The chemical problem here is how to cover a patch of exposed hydrophobic side chains while also satisfying the acidic residues and the loop backbone that border it. The patch belongs to a Pleurocapsales response regulator containing a CheY-like receiver domain and an HD-GYP domain, and the sequence used may represent just one domain.

Target: MSIQTRRILLIHPHDVIEEMMQLCLETIPDCEVITVNSGFEALEKASAEQIGAILLDLDETMPDLCWREICQNLRQNPLTNSIPLILLTATPQSQELLEFQQTKKIKAISKTFDLLNLTTQVSRLLKWN

The starting design is a helical minibinder of 82 residues: SAALRAVRFKIEQLRVNIGNRERMAEALERALASGRLGGEEYEATKALLERVRRLHRKLQEELPRMAEDEAAVIAIDRATGN

Every structure and every verdict on binding below comes from prediction, and none has been measured.

On the target, V16, I17, M20 and L23 form a nonpolar helical face flanked by E19 and E26. Nearby, a loop running from K111 to D114 presents F113 and leads into L115 and L116. The binder's first helix lies along that loop, with its F9, E12, Q13 and V16 gathered around target F113. Its second helix brings R51, L55, K58, L59 and E62 against the target's helical face. Each round mutates the best design so far, which I call the baseline, and is compared with it.

Round 1 makes E12L, which is predicted to be tolerated, ranking about level with the start. Binder E12, in the first helix, rests against target F113. Leucine is in principle a reasonable neighbour for an aromatic ring, but the variant cannot be placed on the target with confidence, so there is no evidence of better packing. The baseline keeps E12.

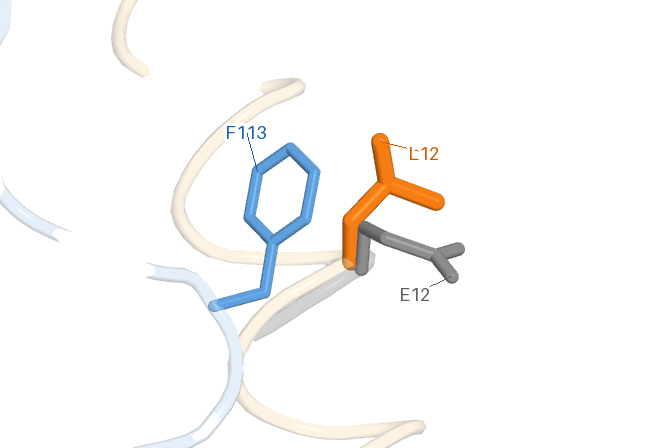
E12L beside target F113, with the old side chain in gray, the new one in orange and target residues in blue. Here and below, any dashes link polar atoms that lie close in one sampled model; the description keeps to bonds found in a majority of the models.

In round 2, R23Q is predicted to be advantageous. This position in the binder's first helix makes no consistent contact with the target as either arginine or glutamine. The mutation removes a positive charge while keeping a polar, helix-friendly residue, but the contacts do not explain the gain. R23Q joins the baseline.

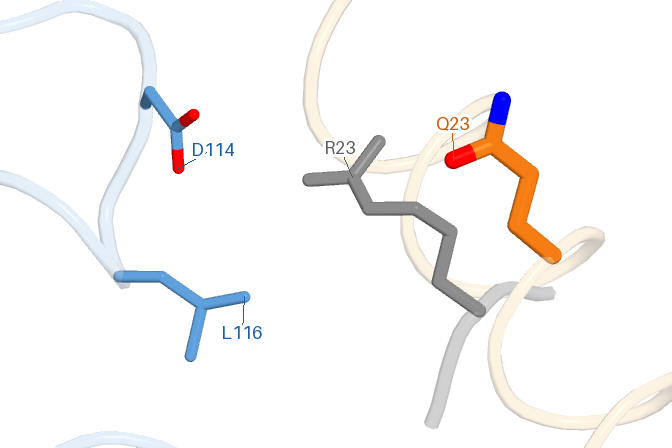
R23Q, shown with target D114 and L116.

Round 3 tries Q13V, and the calculation disfavors it. Binder Q13 lies against target I17 and F113 and hydrogen bonds to the backbone of target T112. Valine is shorter, branches close to the main chain and has no polar tip. The variant has no reliable placement, perhaps because valine cannot reach as far into this spot, and Q13 stays.

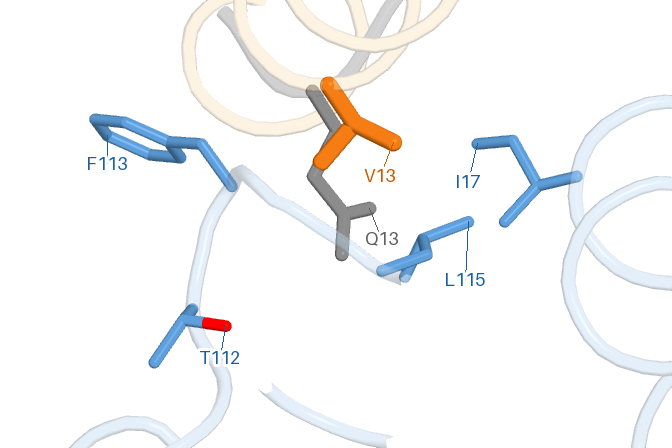
Q13V among target I17, T112, F113 and L115.

R51L, in round 4, is a large predicted loss. From the second helix, binder R51 touches target L23 and forms a salt bridge with target E26. Leucine could supply a nonpolar surface but cannot pair with a carboxylate, and the prediction no longer settles on a binding mode.

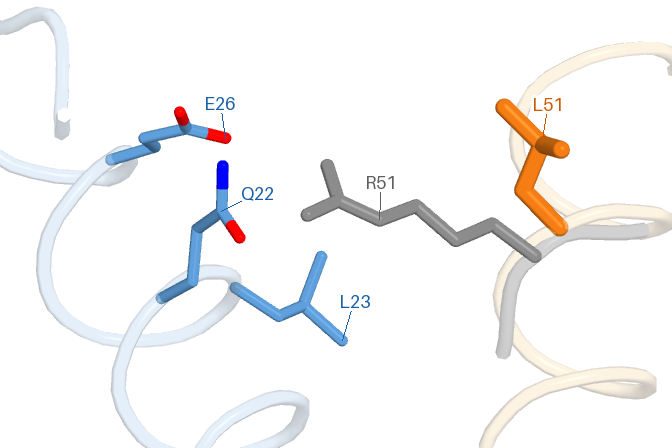
R51L laid onto the earlier design's pose, near target Q22, L23 and E26.

Round 5 puts R51T at the same position and is expected to reduce affinity sharply. Again no dependable complex emerges. Threonine is polar, but it is short and uncharged. Since a nonpolar and a polar replacement both fare badly, I infer that arginine's reach and charge toward target E26 are what matter. R51 is retained.

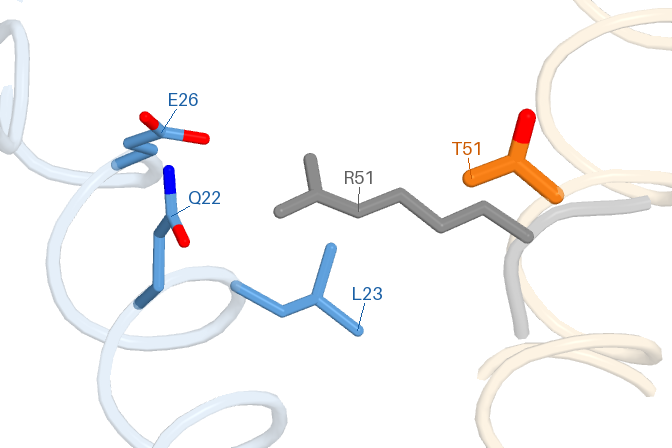
R51T superimposed on the earlier design's pose, with target Q22, L23 and E26.

With Q13R, round 6 is inferior to the baseline by the score. Arginine has plenty of length and hydrogen bond donors, yet the glutamine's contacts with target I17, T112 and F113 give way to an uncertain pose. Taken with valine, this suggests that binder position 13 needs a particular size and shape, and that reach alone is insufficient.

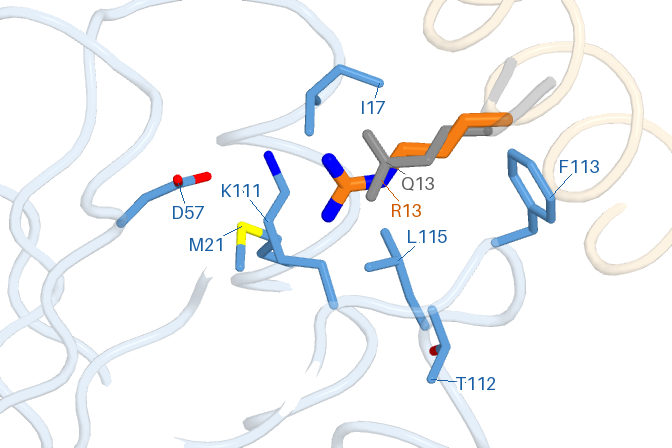
Q13R with surrounding target residues, including I17, D57, K111, T112 and F113.

Round 7, F9M, is predicted to be severely damaging. Binder F9, in the first helix, lies against target K111 and F113, where a flat ring can meet both the lysine's aliphatic stem and another aromatic ring. Methionine is hydrophobic too, but narrower and more flexible, which may be why the variant finds no convincing fit.

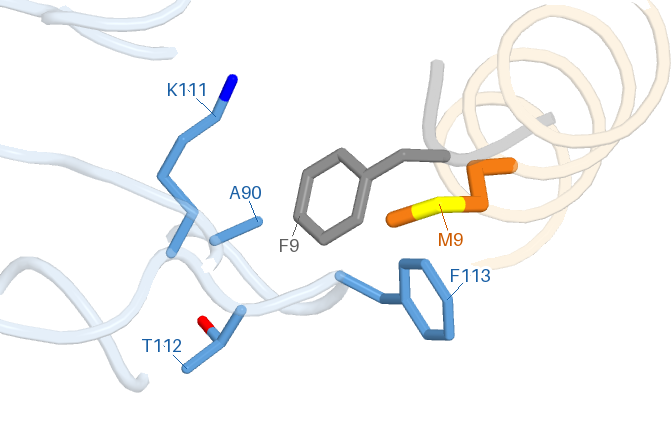
F9M next to target A90, K111, T112 and F113.

Round 8 combines N17H/L59Q, and the pair is strongly disfavored by the calculation. Binder N17 contacts target M20 and L115 and hydrogen bonds to the backbone of target F113, while binder L59 covers target V16 and M20. Histidine changes the hydrogen bonding geometry, and glutamine brings an amide to a nonpolar patch. Either could account for the unresolved complex, and this round cannot separate them.

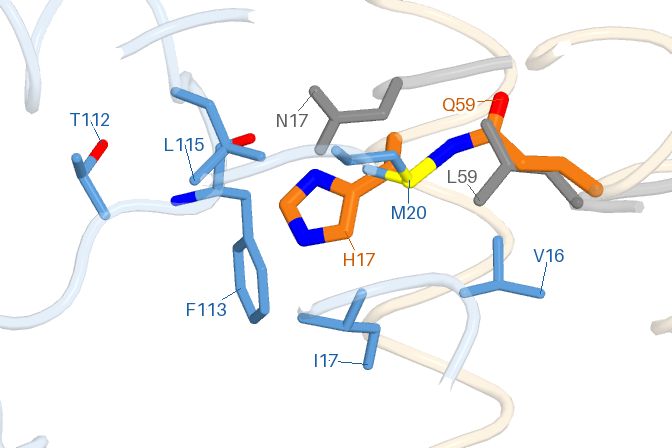
N17H/L59Q with target V16, I17, M20, T112, F113 and L115.

K10N follows in round 9 and is expected to reduce affinity. Binder K10 extends from the first helix to form a salt bridge with E60 on a target loop. Asparagine is neutral and much shorter, so loss of that ion pair is the likely cause, although the variant's position is too uncertain to confirm it.

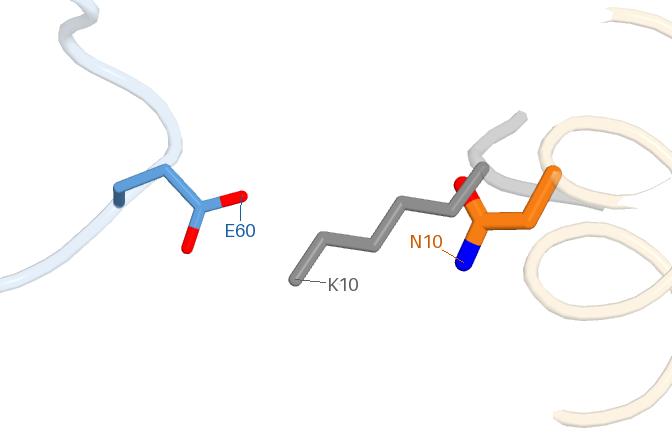
K10N opposite target E60.

Round 10 tests F9L, a predicted loss. The ring's contacts with target K111 and F113 are again replaced by a poorly defined complex. Leucine costs less than methionine does, but neither matches phenylalanine, which suggests that hydrophobicity alone falls short here. The baseline still carries only R23Q.

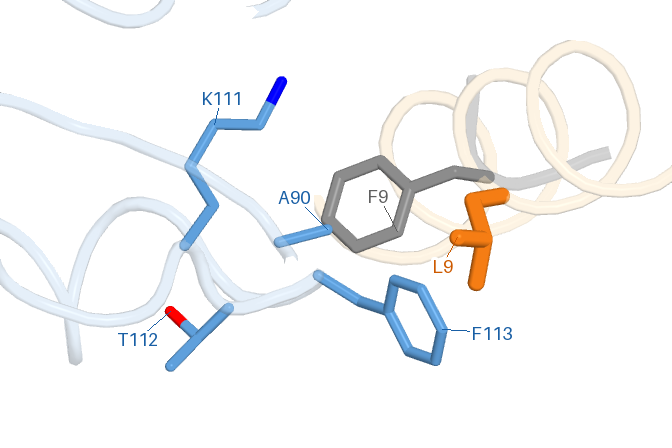
F9L overlaid on the earlier design's pose, beside target A90, K111, T112 and F113.

Round 11 pairs L59I/D69E, both in the second helix, for a large predicted gain. Binder L59 touches target V16 and M20, whereas I59 touches only M20. Binder position 69 has no persistent target contact before or after. On the binder's first helix, L14 picks up a contact with target M20 as R21 loses one.

The packing around that methionine therefore rearranges, and isoleucine's different branching may let the helices seat better on it. Neither mutation is tested alone, however, and glutamate generally suits a helix better than aspartate, so D69E could contribute through the fold. Both are carried forward.

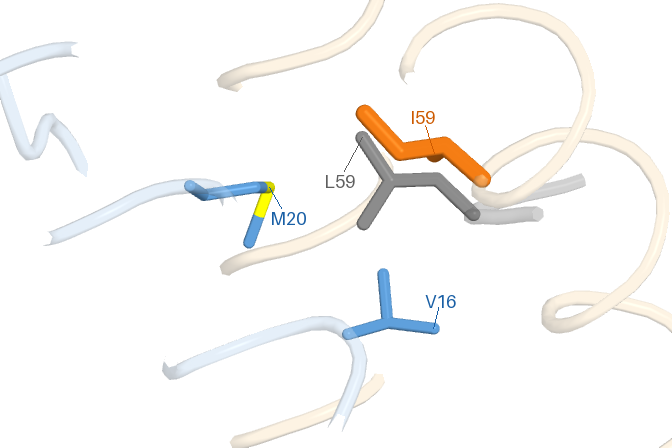
L59I against target V16 and M20.

Round 12 repeats F9L on this new baseline, and it is again inferior by the score. Here binder F9 contacts target A90, K111 and F113, and leucine gives these up to touch target D59 instead. Binder Q13 also loses its hydrogen bond to the target T112 backbone, and binder R21 leaves target L23. The ring apparently helps to position the rest of the first helix.

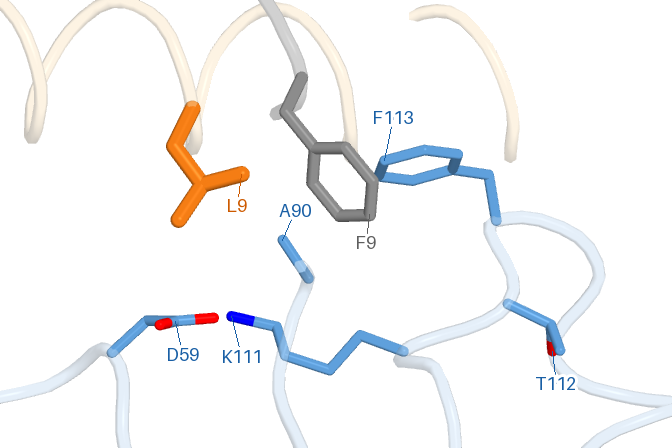
F9L with target D59, A90, K111, T112 and F113.

In round 13, Q13W is predicted to be highly damaging. Tryptophan keeps the glutamine's contacts, adds packing with target K111 and L115, and gains a hydrogen bond to the target F113 backbone. Elsewhere, binder K10 replaces binder L14 against target I17, binder N17 loses its hydrogen bond to the target L115 backbone, and binder R21 comes off target L23. My reading is that the bulky indole makes its own contacts at the expense of its neighbours, so a mutation has to be judged across the whole interface.

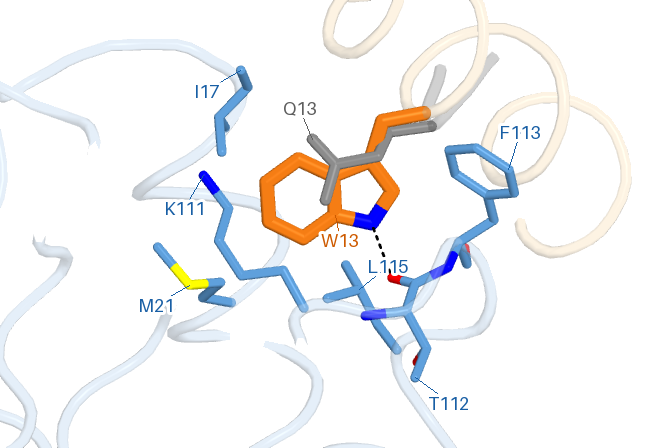
Q13W amid target I17, M21, K111, T112, F113 and L115.

Round 14 introduces L55F, which the calculation heavily disfavors. Binder L55 sits in the second helix against target E19, M20 and L23, in the middle of the helical face. With phenylalanine there is no trustworthy docked arrangement. A larger, rigid ring probably overfills a space that leucine already fits.

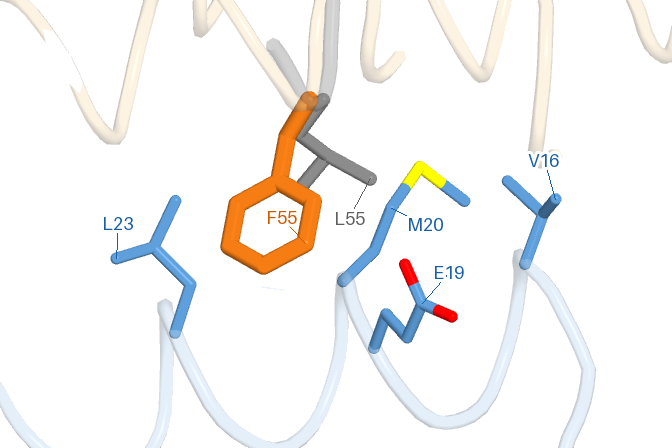
L55F facing target V16, E19, M20 and L23.

E12L returns in round 15 and is now a large predicted loss. Both glutamate and leucine lie against target F113, so the contacts leave the result unexplained. The same mutation is neutral in round 1, which shows that tolerance in one background need not transfer to another.

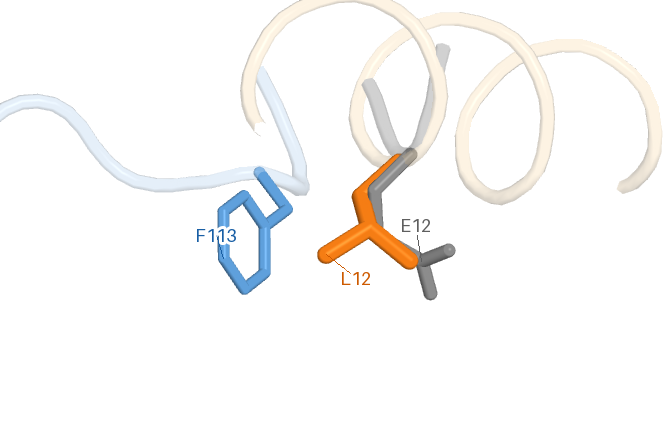
E12L alongside target F113.

Round 16 makes L55F/E62A and is expected to reduce affinity greatly. Besides enlarging the side chain that meets target E19, M20 and L23, it trims binder E62, which rests on target V16. The binding mode is again undetermined. L55F is already very costly alone, so all we learn about E62A is that it offers no rescue.

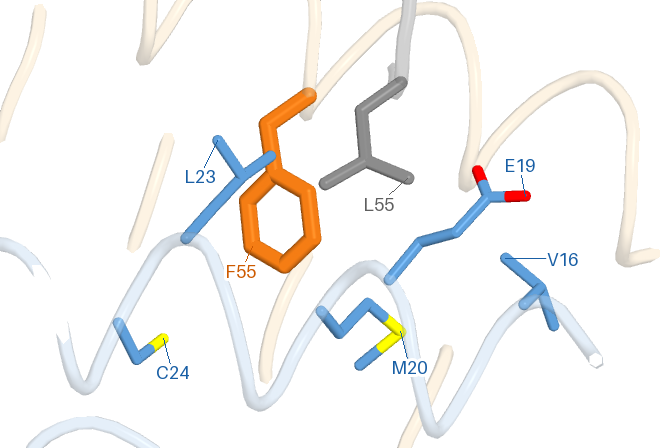
L55F with target V16, E19, M20, L23 and C24.

R21L, in round 17, is expected to enhance affinity substantially. Binder R21, in the first helix, touches target L23 without forming a salt bridge, and leucine packs against target M20 instead. Binder I59 gains a contact with target V16, while binder L14 moves off target M20 and binder K58 loses its packing against target E19. A plausible reason is that this nonpolar surface is better covered by hydrocarbon than by an unpaired charge. R21L enters the baseline.

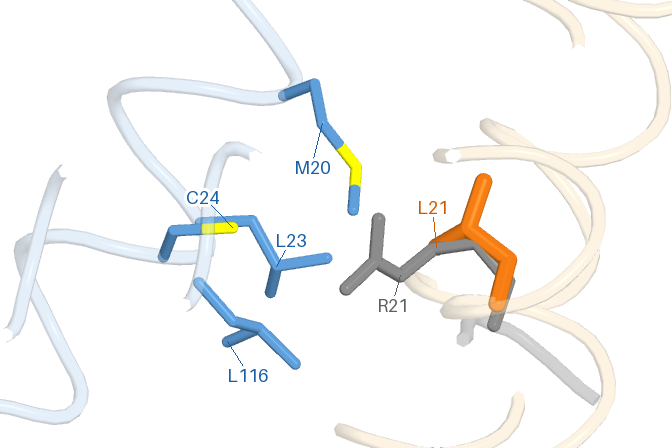
R21L near target M20, L23, C24 and L116.

Round 18 tries Q13E/L21F, which is predicted to be tolerated, with no clear change. Binder E13 has nearly the shape of glutamine and keeps the packing with target I17 and F113, but loses the hydrogen bond to the target T112 backbone. Binder F21 spreads over target M20, L23 and C24. Binder L14 returns to target M20, and binder I59 leaves target V16. Broader packing may offset the lost bond, or both mutations may be nearly neutral. Neither is kept.

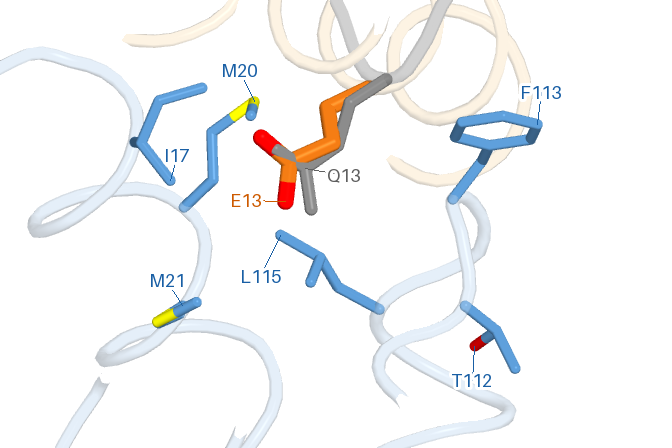
Q13E with target I17, M20, M21, T112, F113 and L115.

The best design overall is the one from round 17, carrying R21L/R23Q/L59I/D69E. It is far superior to the start by the score, and its interface is predicted with confidence.

Final sequence: SAALRAVRFKIEQLRVNIGNLEQMAEALERALASGRLGGEEYEATKALLERVRRLHRKIQEELPRMAEEEAAVIAIDRATGN

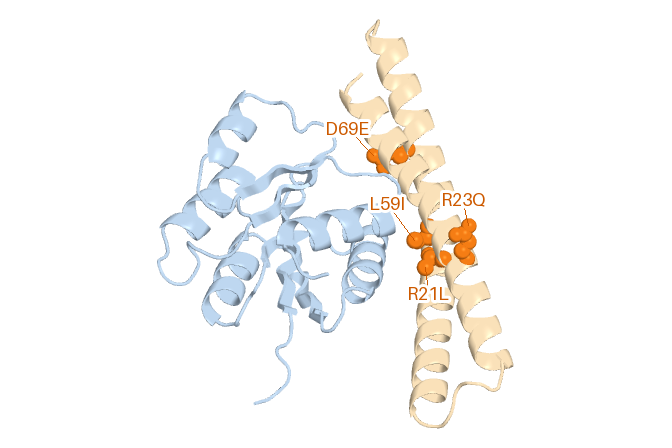
The whole final complex, with the target in pale blue, the binder in pale orange and the side chains that differ from the start as orange spheres.

Along the target's K111 to L116 stretch, the predictions favor a binder with an aromatic ring at position 9 and a side chain of glutamine's size at 13. Binder Q13 and N17 hydrogen bond to the target backbone, binder N20 bonds to target D114, and binder E12 and V16 help enclose target F113. Of these binder positions, 16 and 20 are never varied, and 17 changes only in a pair.

Over target V16, M20 and L23, the predictions favor nonpolar binder residues that fit closely: leucine at 55, leucine or possibly phenylalanine at 21, and isoleucine at 59, which is tested only together with E69. Around the edge they favor long, positive side chains, with binder K10 meeting target E60 and binder R51 meeting target E26. Binder K58 pairs similarly with target E19, though it goes untested. Glutamine is preferred to arginine at binder position 23 for no visible reason.

The changes to avoid in the binder, by these calculations, are replacing the ring at 9 with an aliphatic chain, removing the charge at 10 or 51, putting valine, arginine or tryptophan at 13, enlarging 55 to phenylalanine, and assuming that leucine at 12 is harmless.